# Designing a minibinder for a helical face of a DUF402 protein

How can a small protein cover a patch of hydrocarbon when charged groups lie in and around it? Burying nonpolar side chains is generally favorable, but taking water away from a charge is costly unless a partner replaces it. This is the problem posed by a site on a DUF402 domain-containing protein from an unclassified Curtobacterium, where a helical stretch and nearby loops mix aliphatic residues with glutamates and arginines.

The target sequence, which may be one domain of the protein: MAAPAEEPAVVTIVKRKRPEGTRSWRGYVVAVDERGTWVFTPAGSTHTGTDRSGLTSTCEVAQDDQGRGRHSIVLLPHAAWFVAHWVLDSEYVVHVDIATPPARSGAVWSFDDLELDPLLLQDGSFVVDDEDEFAAACADGRISGTEREAALLAVEALRIEFVSGALVTDGRDHLRASAARPLARL

The starting design, a 67-residue minibinder: MYTEEEVRELLEKLEEVAKSQGMDYYLEILEKLVDRAFEEGNEEYMDYVVRLMERMLDYVERREEER

Computed backbone of the complex, before any changes:
Amino acid sequence: MAAPAEEPAVVTIVKRKRPEGTRSWRGYVVAVDERGTWVFTPAGSTHTGTDRSGLTSTCEVAQDDQGRGRHSIVLLPHAAWFVAHWVLDSEYVVHVDIATPPARSGAVWSFDDLELDPLLLQDGSFVVDDEDEFAAACADGRISGTEREAALLAVEALRIEFVSGALVTDGRDHLRASAARPLARL
Amino acid sequence: MYTEEEVRELLEKLEEVAKSQGMDYYLEILEKLVDRAFEEGNEEYMDYVVRLMERMLDYVERREEER
Repeated sequence: MAAPAEEPAVVTIVKRKRPEGTRSWRGYVVAVDERGTWVFTPAGSTHTGTDRSGLTSTCEVAQDDQGRGRHSIVLLPHAAWFVAHWVLDSEYVVHVDIATPPARSGAVWSFDDLELDPLLLQDGSFVVDDEDEFAAACADGRISGTEREAALLAVEALRIEFVSGALVTDGRDHLRASAARPLARL
Repeated sequence: MYTEEEVRELLEKLEEVAKSQGMDYYLEILEKLVDRAFEEGNEEYMDYVVRLMERMLDYVERREEER
């Protein structure tokens, strides 16, 4: 089988925690559309993190309960205050980080995690995780008043995205199409 | 580039089409999104909001056709 006609560009994604801590991984840019940039990370790929003490760790992206990495795709929106994740064979349909809008510098995309984690569960229910952490970050000034307003409104915008179904379907379809490609783990 | 008139007209159209479908909560959210987009003057964010409204309009119109 010949190599794919176009090898997808590889980017690095950096998720920052406040006041410190990072998690980074790589993925293939498999699509760019009106929503943003779709980045696929094959099963067996790794991510690297640095905790508060400065210790680094490396493990497989999107591990299941047996520690096995899974195919995943992320949407990096053009200007919206979230980053959405789909994982193949996940216990949830989509997991979302409420975040500052992703920013690009060369081959690196970065965003700050703003604590709120909307989830769409397999039974169709919408749940927002980590509300206590979000409230603490706002009270401590780690999240500004302007960022708090943007974050809360982004949660409500995601309710609209999930009721219409188009975002969920788009992410699922991109994940399945990408997983069918012979892309090397990163 | 969107004018406020154009965006408000899209929201009005969506309200009209969704009138019988019990979508008041979502329409209130969309109005808040539109207000924020104009307050900030961010063209990319406004484009996101407009496209979200267009996707919601497509959804509502499909539901109406299926009734």

All structures and outcomes described here are computed by a model, and none is measured in an experiment.

The binder meets the target with its second and third helices. The second lies along target Ala150, Leu153, Glu156, Ala157 and Ile160. The third shares Ile160 and also reaches target Glu161, Val163 and the loops bearing Glu34, Arg35 and Ala80. Each variant is made from the running best, using edits chosen by a script, and is compared with it.

## Where two binder helices meet the target

The first variant combines Leu33Gln and Glu44Ser. Binder Leu33, on the second helix, rests against target Leu153 and Ala157, while Glu44, on the third, only grazes target His78 and Ala79. Predicted binding is greatly reduced. The model cannot place this binder reliably, so there are no new contacts to read. A polar amide plausibly suits the leucine and alanine surface poorly, although the two edits cannot be separated.

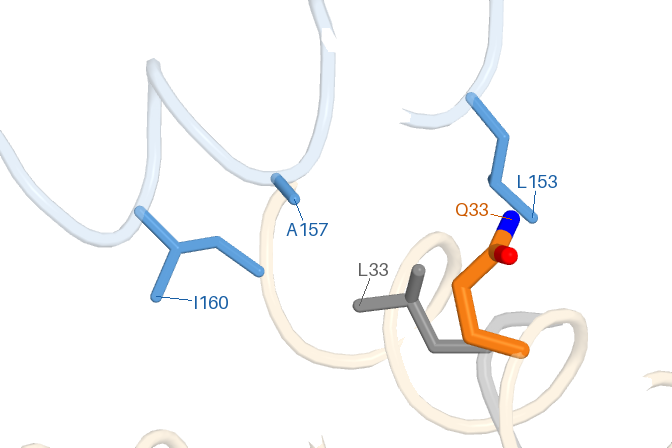
Leu33Gln is laid onto the earlier pose, with the old side chain gray, the new one orange, and target Leu153, Ala157 and Ile160 blue. Dashes in these pictures mark polar contacts in a single prediction; the text goes by what most predictions agree on, which may be fewer bonds.

Tyr25Arg replaces a second-helix tyrosine that hydrogen bonds to target Glu156. In the starting design, this edit is predicted to be severely damaging. The arginine lies against Glu156 and forms a salt bridge with it, but the binder adopts a different pose. An attractive local pair apparently need not mean a better fit overall.

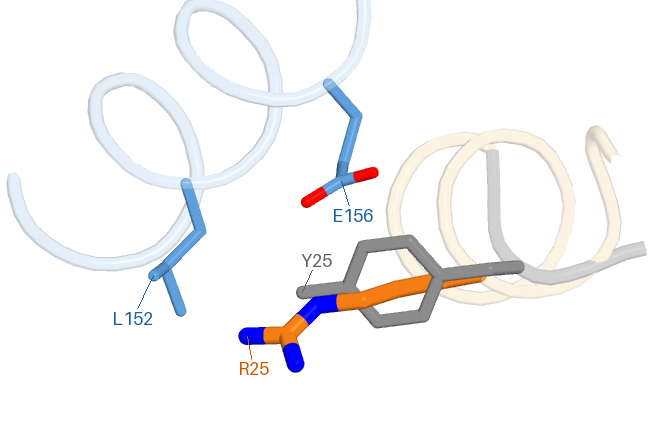
Tyr25Arg is shown beside target Leu152 and Glu156, with the old binder laid onto the new pose.

Next come Tyr26Ala and Tyr59Phe. Binder Tyr26 covers target Arg159, Ile160 and Val163, and Tyr59 meets Val163 and Ser164 from the third helix. The pair sharply reduces predicted binding, and no dependable pose emerges. Alanine removes a whole ring whereas phenylalanine removes only a hydroxyl, making position 26 the likelier cause, though neither edit is tested alone.

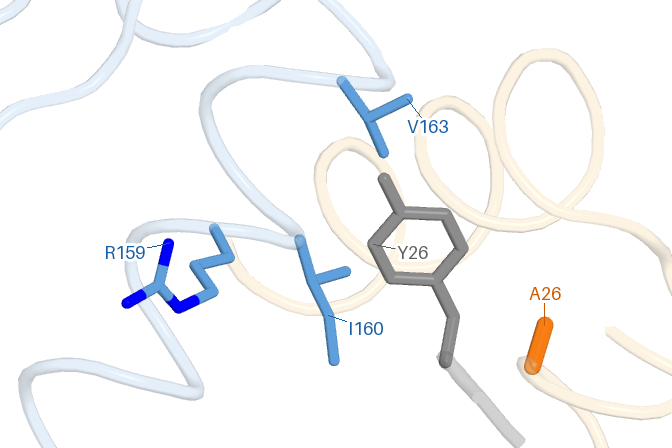
Tyr26Ala is overlaid on the earlier pose near target Arg159, Ile160 and Val163.

Tyr48Met and Leu52Ile alter successive turns of the third helix. Binder Tyr48 touches target Ala80 and Phe82 and hydrogen bonds to Glu161, while Leu52 sits against target Ala157, Ile160 and Glu161. Together the edits are predicted to be highly damaging, and the starting design remains the running best. The variant's placement is uncertain. Methionine cannot reproduce the tyrosine's hydrogen bond and isoleucine changes the neighboring shape, so either could contribute.

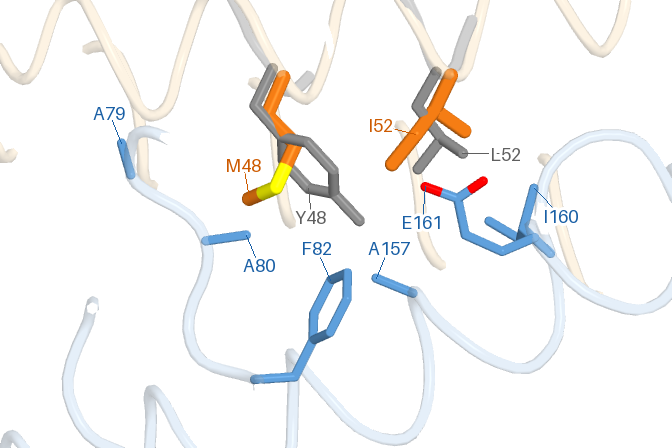
Tyr48Met and Leu52Ile are laid onto the earlier pose among target Ala79, Ala80, Phe82, Ala157, Ile160 and Glu161.

## Along the binder's second helix

Ile29Val and Leu33Met edit two nonpolar contacts: binder Ile29 touches target Glu156 and Ile160, and Leu33 touches target Leu153 and Ala157. Predicted binding is improved, and both edits enter the running best. The new residues keep the same partners, and binder Tyr25 now also leans against Glu156. A smaller valine and a more flexible methionine may let the helix settle more comfortably, but the credit belongs to the pair. Unlike the glutamine tried earlier, methionine keeps position 33 nonpolar.

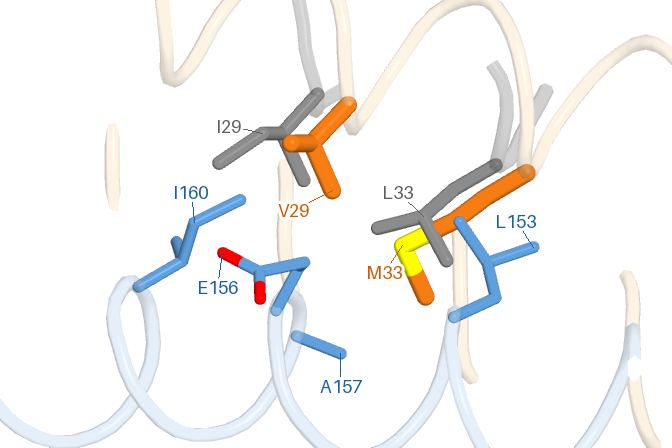
Ile29Val and Leu33Met are shown with target Leu153, Glu156, Ala157 and Ile160.

Farther along this helix, Glu40Thr changes a residue with no lasting target contact. Predicted binding is essentially unchanged, and the edit is not carried forward. Threonine also finds no regular partner, which probably explains the tolerance. Elsewhere, a salt bridge appears between binder Arg51 and target Glu34 without evident benefit.

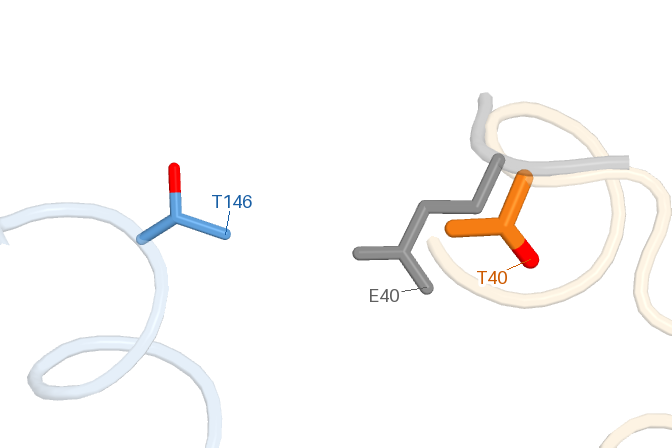
Glu40Thr is shown with target Thr146.

## Around target Glu161 and the nearby loops

In the running best, binder Tyr48 contacts target Ala80 and hydrogen bonds to Glu161, and Tyr48Arg puts a positive charge in its place. The result is a large reduction in predicted binding. The binder takes a different pose, with the arginine against target Ile160 and no pairing to Glu161. Both replacements tried here are flexible chains, which suggests that a rigid ring holding a hydroxyl in position matters.

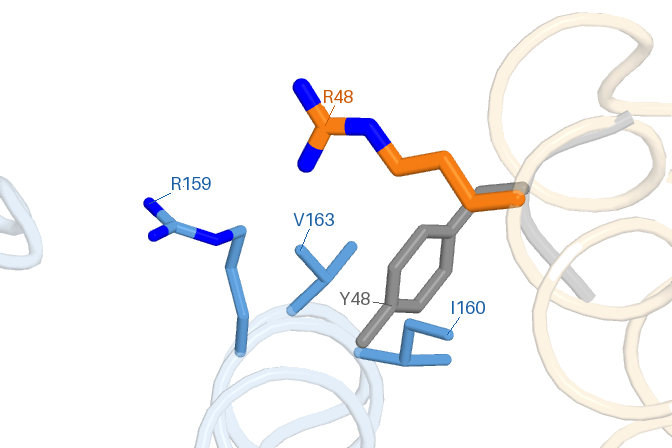
Tyr48Arg appears with target Arg159, Ile160 and Val163, the old binder being laid onto the new pose.

Another variant joins Glu40Arg with Arg55Phe. Binder Glu40 has no persistent partner, whereas Arg55 forms a salt bridge with target Glu161 and lies against target Arg35 despite their like charges. The combination is predicted to be very damaging and leaves the binding position unresolved. Loss of the salt bridge is a reasonable suspect, although tolerance of threonine at position 40 does not establish tolerance of arginine.

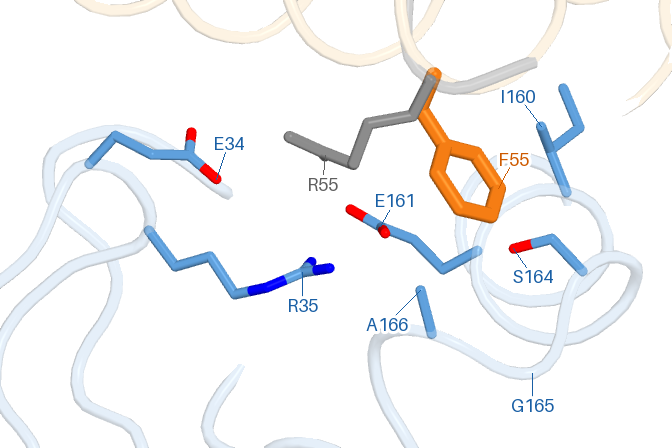
Arg55Phe is placed on the earlier pose with target Glu34, Arg35, Ile160, Glu161, Ser164, Gly165 and Ala166.

Arg55Lys and Met56Asn change that same partner of Glu161 along with its binder neighbor, which touches target Val163. Predicted binding is strongly reduced, again without a trustworthy pose. Lysine keeps the charge but lacks arginine's reach and broad hydrogen-bonding group, while asparagine brings a short polar side chain to a nonpolar contact. Either difference could be responsible.

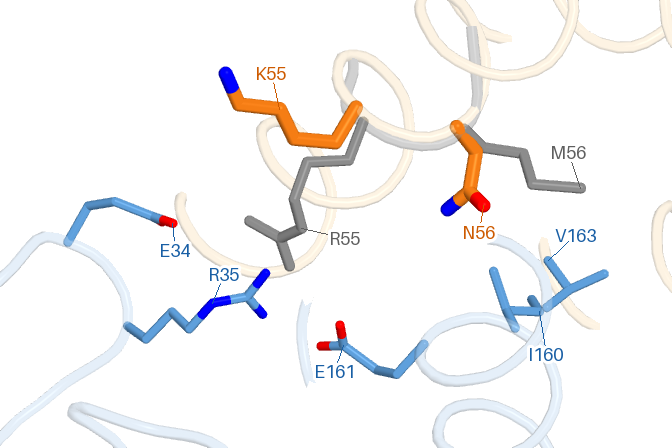
Arg55Lys and Met56Asn are overlaid on the earlier pose beside target Glu34, Arg35, Ile160, Glu161 and Val163.

Leu52Ile now appears alone, at a binder leucine that contacts target Ile160 and Glu161 in the running best. It is predicted to be severely damaging. Isoleucine keeps both partners, but the hydrogen bond from binder Tyr48 to Glu161 disappears. Because isoleucine branches closer to the backbone, it may disturb the geometry that supports this bond. Even an exchange of isomers can affect a neighbor.

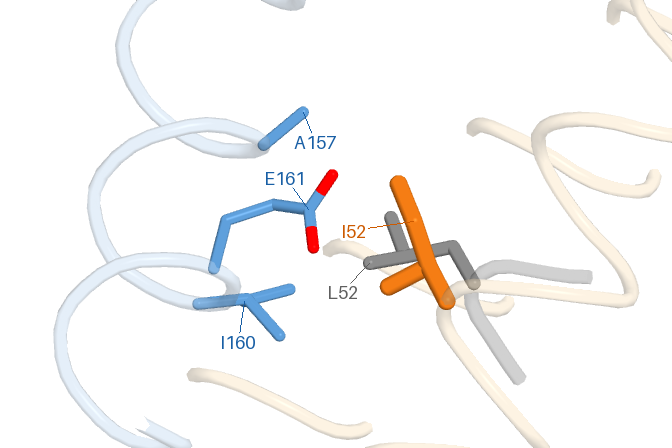
Leu52Ile is shown with target Ala157, Ile160 and Glu161.

Met23Glu and Arg51Asp introduce two acids. Binder Met23 lies in a loop with no sustained target contact, and Arg51 rests against target Glu34. Predicted binding is reduced. Glu23 remains unengaged and Asp51 only brushes Glu34. Binder Tyr25 also loses its hydrogen bond and packing with target Glu156, and Tyr26 loses target Val163. Added negative charge may be unwelcome at this glutamate-rich site, though each edit's share is unknown.

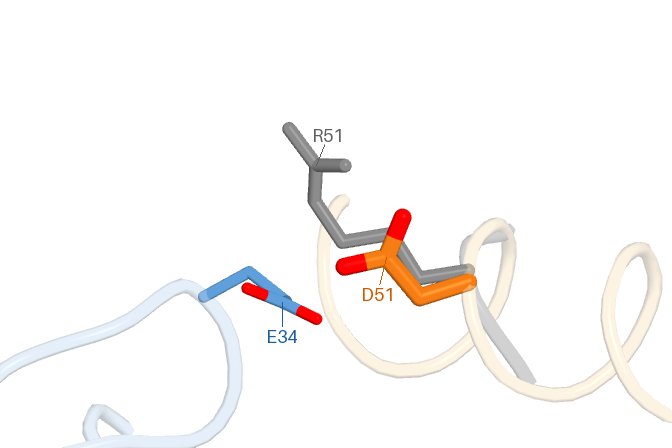
Arg51Asp is shown beside target Glu34.

Tyr45Arg replaces a third-helix ring that makes only glancing contact with target Ala79 and Leu153. This greatly reduces predicted binding. The arginine skims target Ala79 and Trp81, while binder Arg36 gains a salt bridge to target Glu149 and Leu52 gains contact with target Ala157. These contacts do not explain the loss.

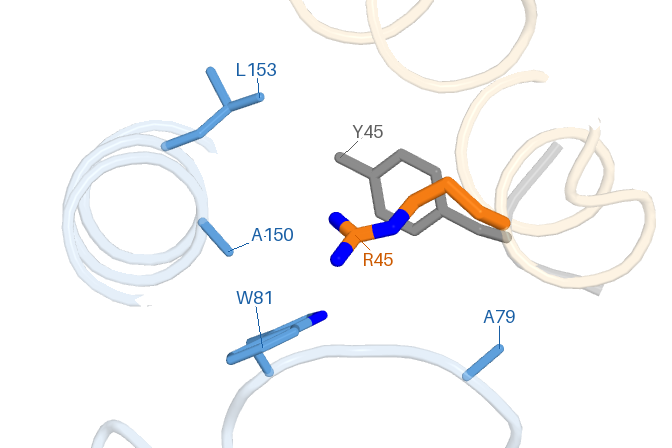
Tyr45Arg is shown among target Ala79, Trp81, Ala150 and Leu153.

## Across the target's helical face

Tyr25Arg returns, this time in a binder carrying Val29 and Met33, where the tyrosine both touches and hydrogen bonds to target Glu156. Here the edit is predicted to be advantageous, and it joins the running best. The arginine's only notable neighbor is the like-charged target Arg159, so the contacts leave the gain unexplained. Since the same edit greatly reduces predicted binding in the starting design, its effect appears to depend on binder positions 29 and 33.

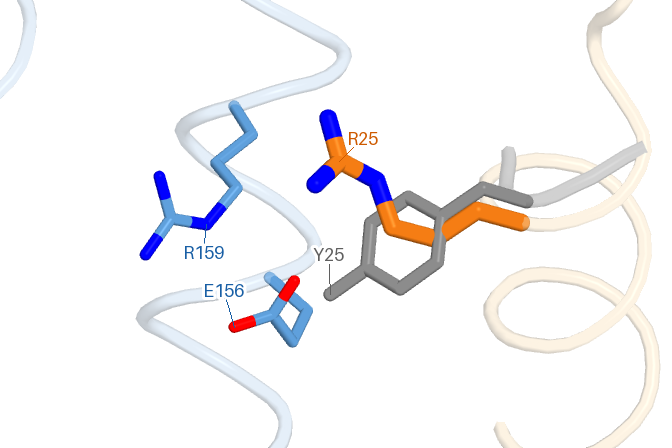
Tyr25Arg is shown with target Glu156 and Arg159.

Leu30Lys and Arg51Leu add a charge to one binder helix and remove one from the other. Leu30 contacts target Ile160, and Arg51 contacts target Glu34. Predicted binding is much reduced, and the model settles on no convincing arrangement. Lysine may be costly to bury beside Ile160, and leucine offers Glu34 no complementary charge, but this variant cannot distinguish the two effects.

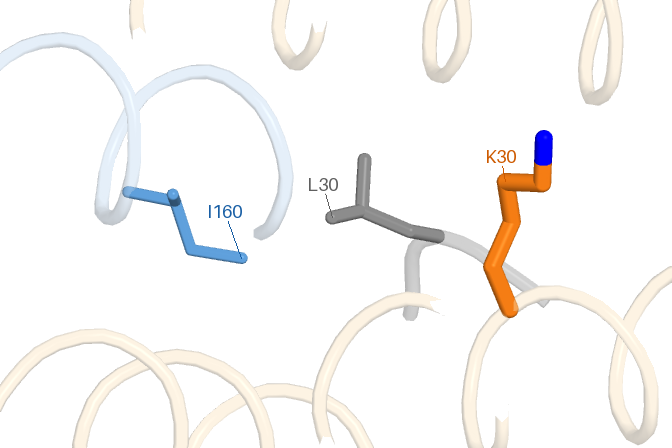
Leu30Lys is shown beside target Ile160.

Arg36Phe replaces a second-helix arginine that touches target Ala150 in the running best. The edit improves predicted binding and is kept. The ring spreads across target Thr146, Glu149, Ala150 and Leu153, and binder Tyr45 now rests on target Trp81. Broader nonpolar coverage probably outweighs a newly close approach between binder Glu39 and the like-charged target Glu149.

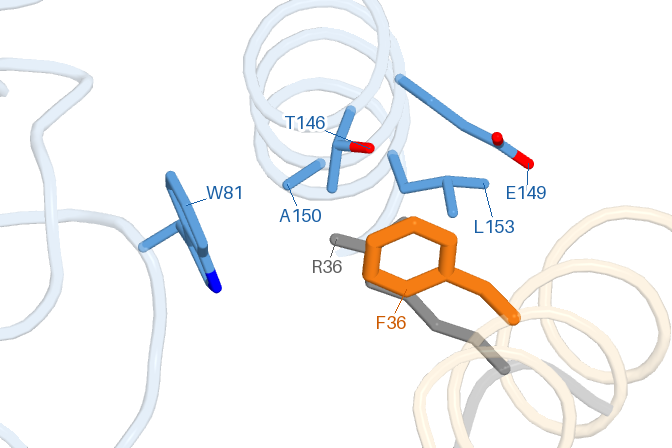
Arg36Phe is shown with target Trp81, Thr146, Glu149, Ala150 and Leu153.

## The whole interface

The best design overall carries Tyr25Arg, Ile29Val, Leu33Met and Arg36Phe. Its predicted binding is greatly improved over the start, and its interface is modelled with confidence.

The final sequence: MYTEEEVRELLEKLEEVAKSQGMDRYLEVLEKMVDFAFEEGNEEYMDYVVRLMERMLDYVERREEER

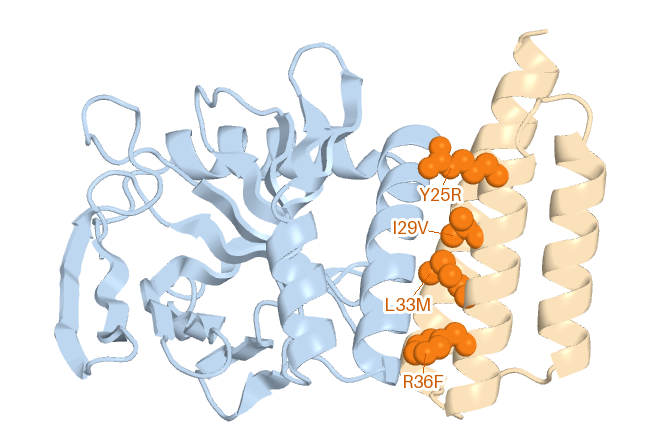
The final complex shows the target in pale blue and the binder in pale orange, with side chains that differ from the start as orange spheres.

The predictions favor nonpolar cover for target Leu153, Ala157, Ile160 and Val163. The binder's second helix supplies it through rings at 26 and 36, with Val29, Leu30 and Met33 between them. The third helix adds Leu52, Met56 and Tyr59, and places Tyr45 against target Trp81.

They also favor specific partners for the target's acids. Binder Tyr48 and Arg55 both engage Glu161, while Arg51 and Arg55 meet Glu34. Binder Arg25 forms a salt bridge with Glu156 in the final complex, although its predicted advantage is seen only alongside Val29 and Met33.

The predictions argue against isoleucine at binder position 52 and arginine at 45 or 48. More tentatively, because these edits come in pairs, they disfavor polar residues at 30, 33 and 56, removal of the ring at 26, and replacement of the arginines at 51 and 55. In these models, the target prefers closely fitted nonpolar side chains over its helical face, with tyrosine and arginine positioned to meet its glutamates.